Mutating a minibinder against ribosomal protein bS6

The target was small ribosomal subunit protein bS6 from a Deltaproteobacteria bacterium.

Target sequence: MPDRRYETLVLLHPDLGEPAAKELAERVKKLIEDQGGTVGQMQEWGLRELAYVLAKQRRAFYVLFEYRSTPKALLEIERNLKLMDRVLRFVSVRQAENAPPTPPRPVAARRPEREEPEFEGAAEFEGLNEEVP

Starting binder sequence: GREERRRRLREIFERLFREFKEKSEPDAEVYQEYAIRGLNFLLLFLEKAEDEEEKEEFLDLFMEFRRKLIEYMERQ

Every structure here was predicted, and every verdict on binding was calculated from those structures rather than measured.

1. The mutations N40E/L43F/E47D/M63A gave a better predicted binder than the starting design and were carried forward as the parent. On binder helix 2, E40 kept the asparagine's hydrogen bond to the target's A51 backbone, lost the one to Y62, and added contact with L50 and Y52. F43 reached target L11 and V91 as well as Y52 and R89, while D47 formed a new salt bridge with target R89. On helix 3, A63 settled against target V93. No single mutation could be credited.

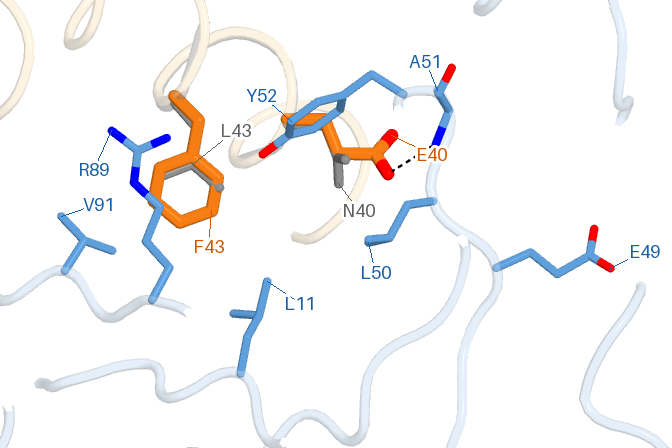
N40E/L43F near target L11, A51, Y52, R89 and V91, with old side chains gray, new ones orange and target residues blue. Here and below, any dashes link polar atoms that lie close in one sampled model; the discussion ignores those that don't recur across predictions.

2. R66K was favored by the calculation and joined the parent. The arginine on helix 3 had made a salt bridge with target E7 and a hydrogen bond to target T102. Lysine preserved the positive charge and the salt bridge but added nothing in this model, so the contacts did not explain the gain.

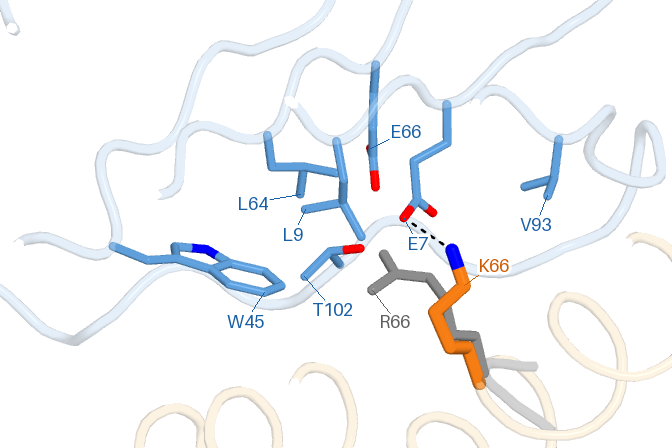
R66K among target E7, E66 and T102.

3. L46N ranked worse, and the parent stood. This helix 2 leucine had only grazed target R89 and V91, and asparagine made no stable contact. Binder F43 also lost target Y52, and binder F62 shifted from target L9 to V93. A polar residue with a low helix propensity may have unsettled the neighboring hydrophobic side chains.

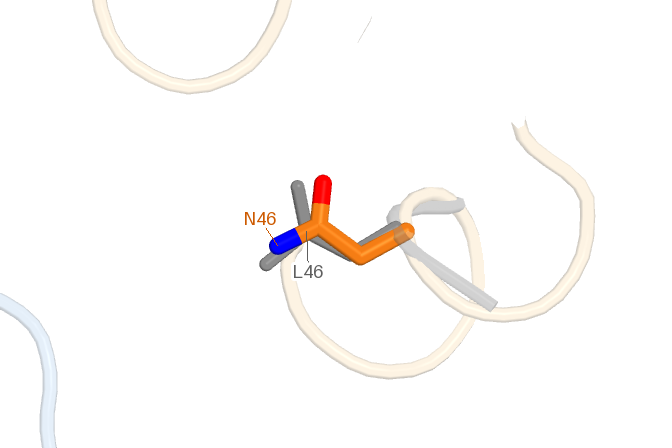
L46N, with the old binder laid onto the new pose and no target residue near enough to draw.

4. With Q32I/L39Y, the design was more likely to bind, by the model, and became the parent. On helix 2, I32 gave up glutamine's hydrogen bonds to target R48 and R105 but lay against W45 and R105. L39 had touched target Y62 and V91, whereas Y39 met L9, W45 and V91 and hydrogen-bonded to E7. Tyrosine plausibly suited a hydrophobic patch with an acidic edge, although neither mutation was tested alone.

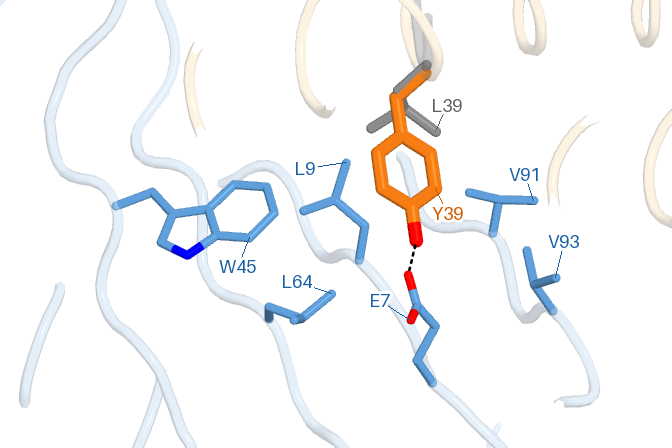
L39Y near target E7, L9, W45 and V91, with the old binder laid onto the new pose.

5. R67V/I70W was strongly disfavored by the calculation and was dropped. On helix 3, valine lost the arginine's hydrogen bond to target N98 and its contact with A99. I70 had touched target P100 and P103, but tryptophan reached only P100. Binder K66 also lost the links to target E66 and T102 that it had in the parent, suggesting that the bulky ring might have displaced this stretch of helix.

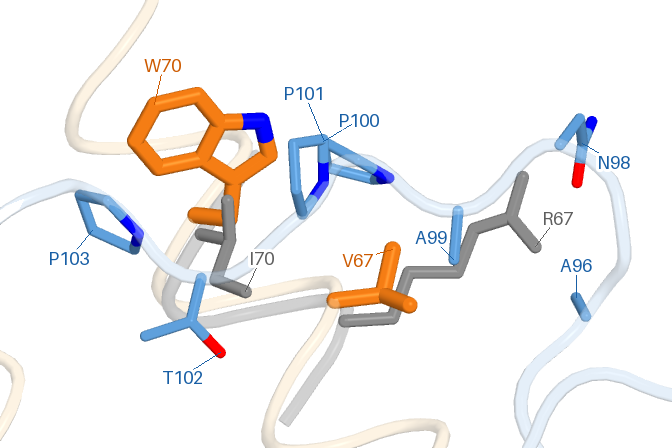
R67V/I70W beside target N98, A99, P100 and P103.

6. Y31F ranked about the same, so the parent was retained. Both rings rested on target T102 and P103, which suggested that the hydroxyl at this helix 2 position contributed little.

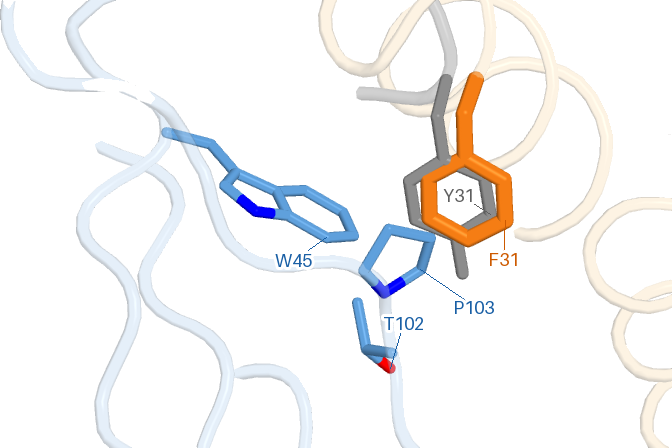
Y31F with target W45, T102 and P103.

7. V30I/E40P/F41Y/L42Q produced a far poorer predicted binder and was discarded. In the parent, E40 hydrogen-bonded to target A51 and Y62, and F41 contacted target F119, G121 and F125, while V30 and L42 made little or no contact. The variant could not be placed reliably, leaving its contacts unknown. Proline within helix 2 was a likely culprit, since it breaks backbone hydrogen bonding, but it was not isolated.

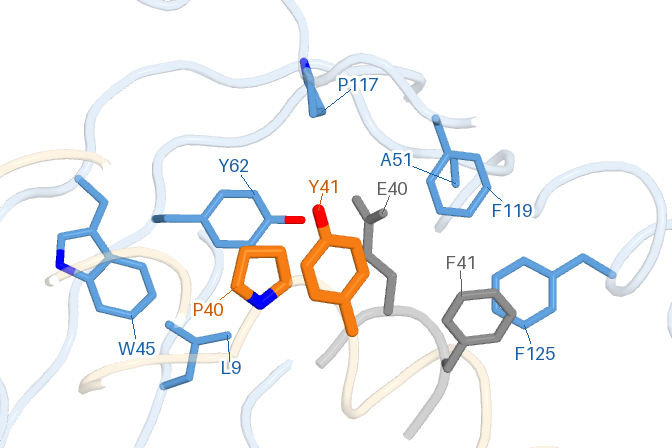
E40P/F41Y near target A51, Y62, F119 and F125, with the variant laid onto the earlier design's pose.

8. I12Y/Y39V/L59M/K66S ranked far worse and was not kept. V39 still touched target L9 and V91 but lost W45 and the hydrogen bond to E7. S66 lacked lysine's salt bridges to target E7 and E66 and its hydrogen bond to T102. Binder position 12 remained peripheral, and M59 leaned on target V91. Removing both partners of target E7 may have caused much of the decline.

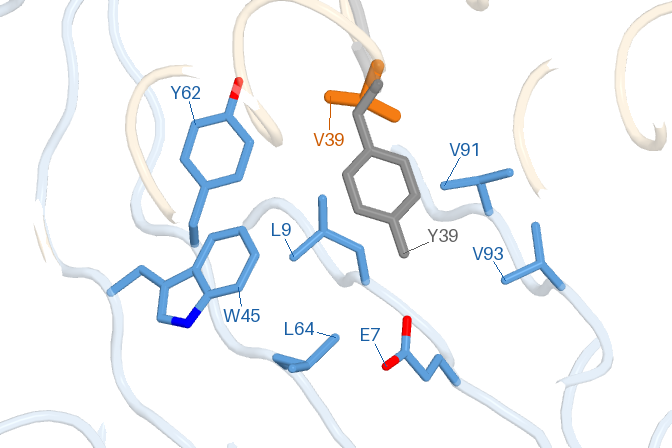
Y39V among target E7, L9, W45 and V91.

9. The calculation was indifferent to L46M, and the parent stayed. Methionine, like leucine, only brushed target R89 and V91. Set beside L46N, this suggested that the position needed a hydrophobic, helix-friendly residue more than a particular contact.

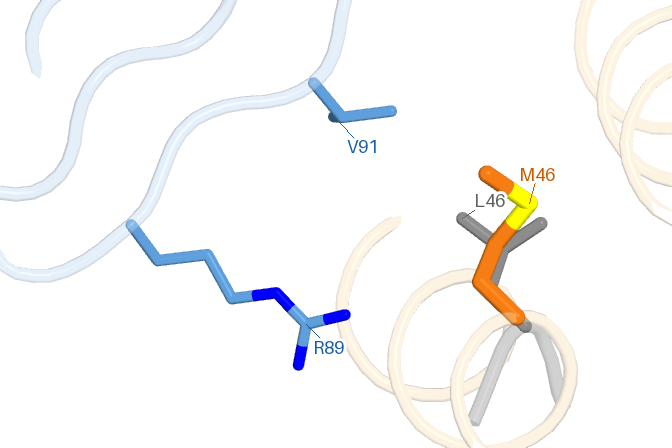
L46M beside target R89 and V91.

10. V30L/E33R/L42K/K66L made binding much less likely, by the model, and was set aside. On helix 2, L30 stayed off the target and K42 met target V91. Unlike the glutamate before it, R33 reached the target, pairing with E116 but also approaching the positively charged R48 and R114. L66 lost the salt bridges to target E7 and E66 and the hydrogen bond to T102. Both repulsion and lost charge pairing could have contributed.

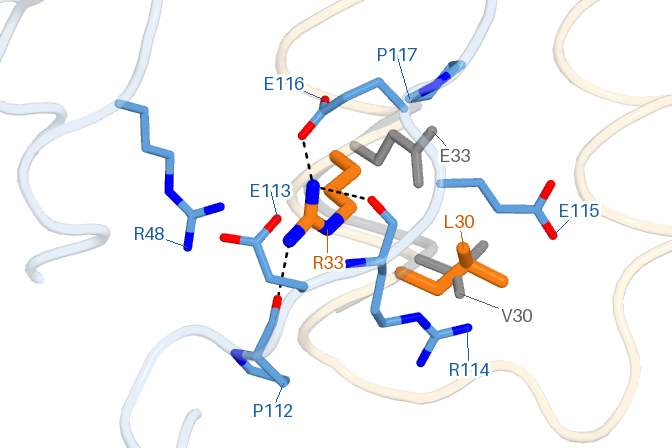
V30L/E33R with target R48, R114, E116 and P117.

11. L42V left the ranking essentially unchanged and was not adopted. Either side chain merely skimmed target V91. Binder Y39 exchanged contact with target W45 for V93, apparently at little cost.

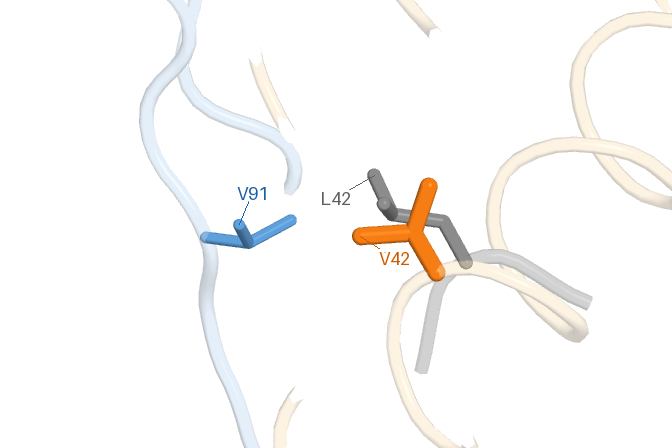
L42V next to target V91.

12. The reversion F43L was an equally good predicted binder, or nearly so, and the parent kept F43. Leucine held on to target R89 and V91 but gave up L9, L11 and Y52. The ring's wider reach therefore seemed dispensable in this background.

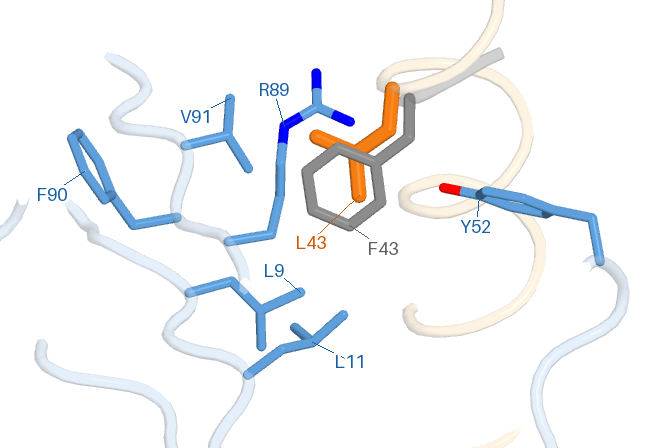
F43L among target L9, L11, Y52, R89 and V91.

13. R15G ranked roughly level with the parent, which was retained. Glycine removed a salt bridge between helix 1 and target E124. That pair may have been worth little, as is common for salt bridges exposed to water.

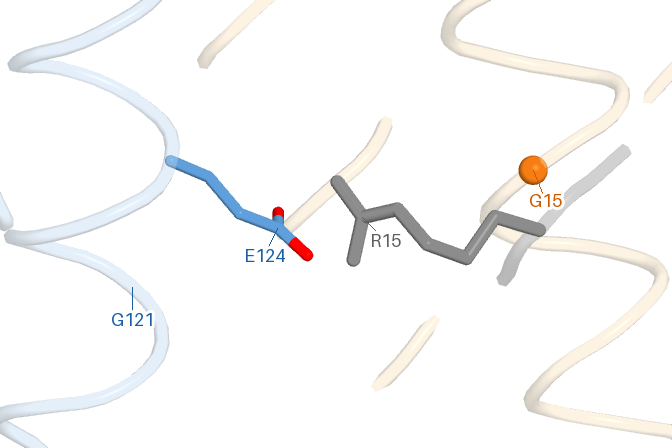
R15G near target G121 and E124.

14. R8A/R37K/L44A/Y72F was neither favored nor disfavored and was not carried forward. Where the arginines had made only glancing contacts, A8 touched target P133 and K37 paired with target E124. Shortening L44 traded target Y52 and F125 for L128, and binder position 72 stayed clear of the target. The effects may have been small or may have cancelled.

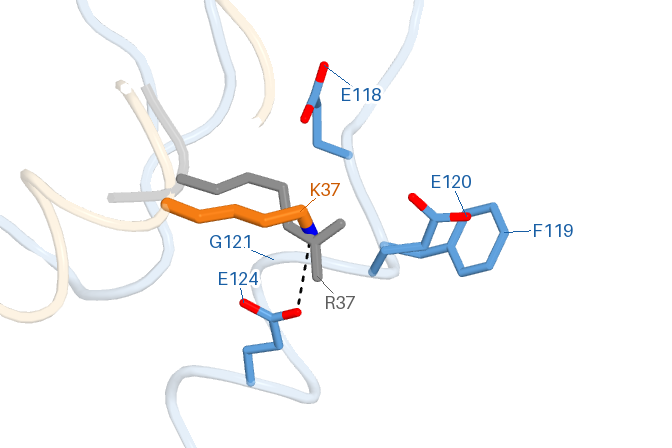
R37K with target E118, E120 and E124.

15. R67A was about as likely to bind, by the model, and the parent remained. Alanine lost the contacts with target N98 and A99, just as valine had in trial 5. That earlier decline thus probably arose from I70W or from valine itself, rather than from the missing arginine.

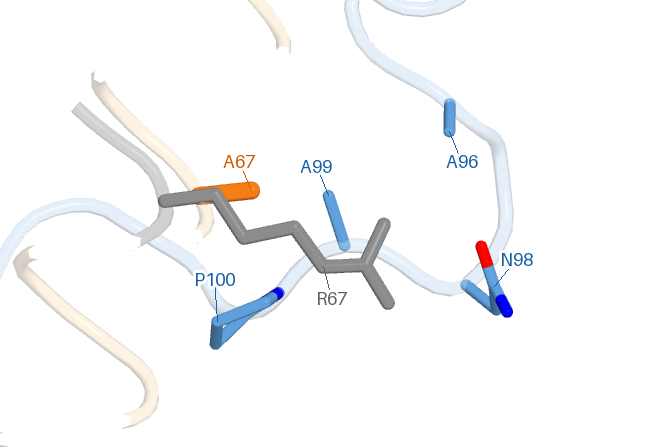
R67A beside target N98 and A99.

16. I32W was a far poorer predicted binder and was rejected. Tryptophan kept target W45 and R105 and added L64, T102 and a hydrogen bond to the P103 backbone. However, binder A35 and Y39 both lost target W45, and binder E29 lost its salt bridge to target R105. The large ring appeared to gain its contacts by disturbing the fit of helix 2.

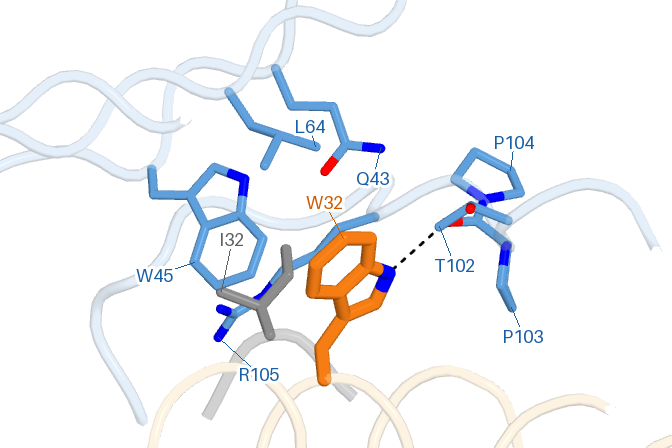
I32W among target W45, L64, T102, P103 and R105.

The best design was the parent established in trial 4, carrying Q32I/L39Y/N40E/L43F/E47D/M63A/R66K. It ranked far better than the start, and its interface was predicted with confidence.

Final binder sequence: GREERRRRLREIFERLFREFKEKSEPDAEVYIEYAIRGYEFLFLFLDKAEDEEEKEEFLDLFAEFKRKLIEYMERQ

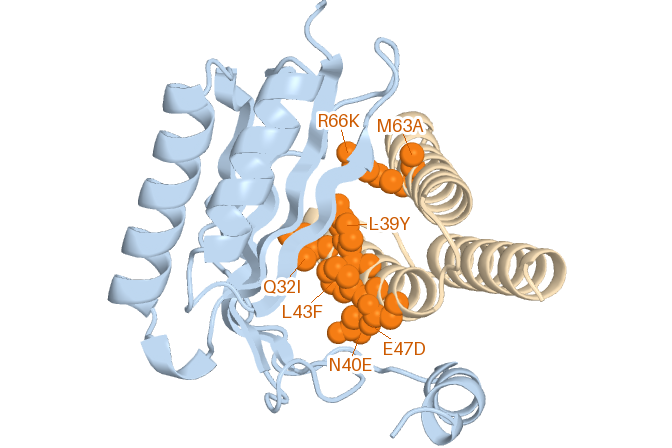
The final complex, with the target pale blue, the binder pale orange and side chains that differ from the start as orange spheres.

Overall, the predictions favored a binder whose helix 2 laid closely fitting hydrophobic side chains across the target's strands: I32, A35 and I36 around target W45, and phenylalanine or leucine at position 43 over target R89 and V91. The best designs also supplied polar partners, with Y39 and a positive K66 meeting target E7, E40 meeting target A51 and Y62, and D47 meeting target R89. Of the retained mutations, only R66K was shown to help alone. Position 46 fared best when hydrophobic, whereas the Y31 hydroxyl and the arginines at 15 and 67 were individually dispensable.

The predictions disfavored tryptophan at binder position 32 and asparagine at 46. With less certainty, because the mutations came in groups, they also argued against proline at 40, tryptophan at 70, a small residue at 39, a positive charge at 33 and an uncharged residue at 66.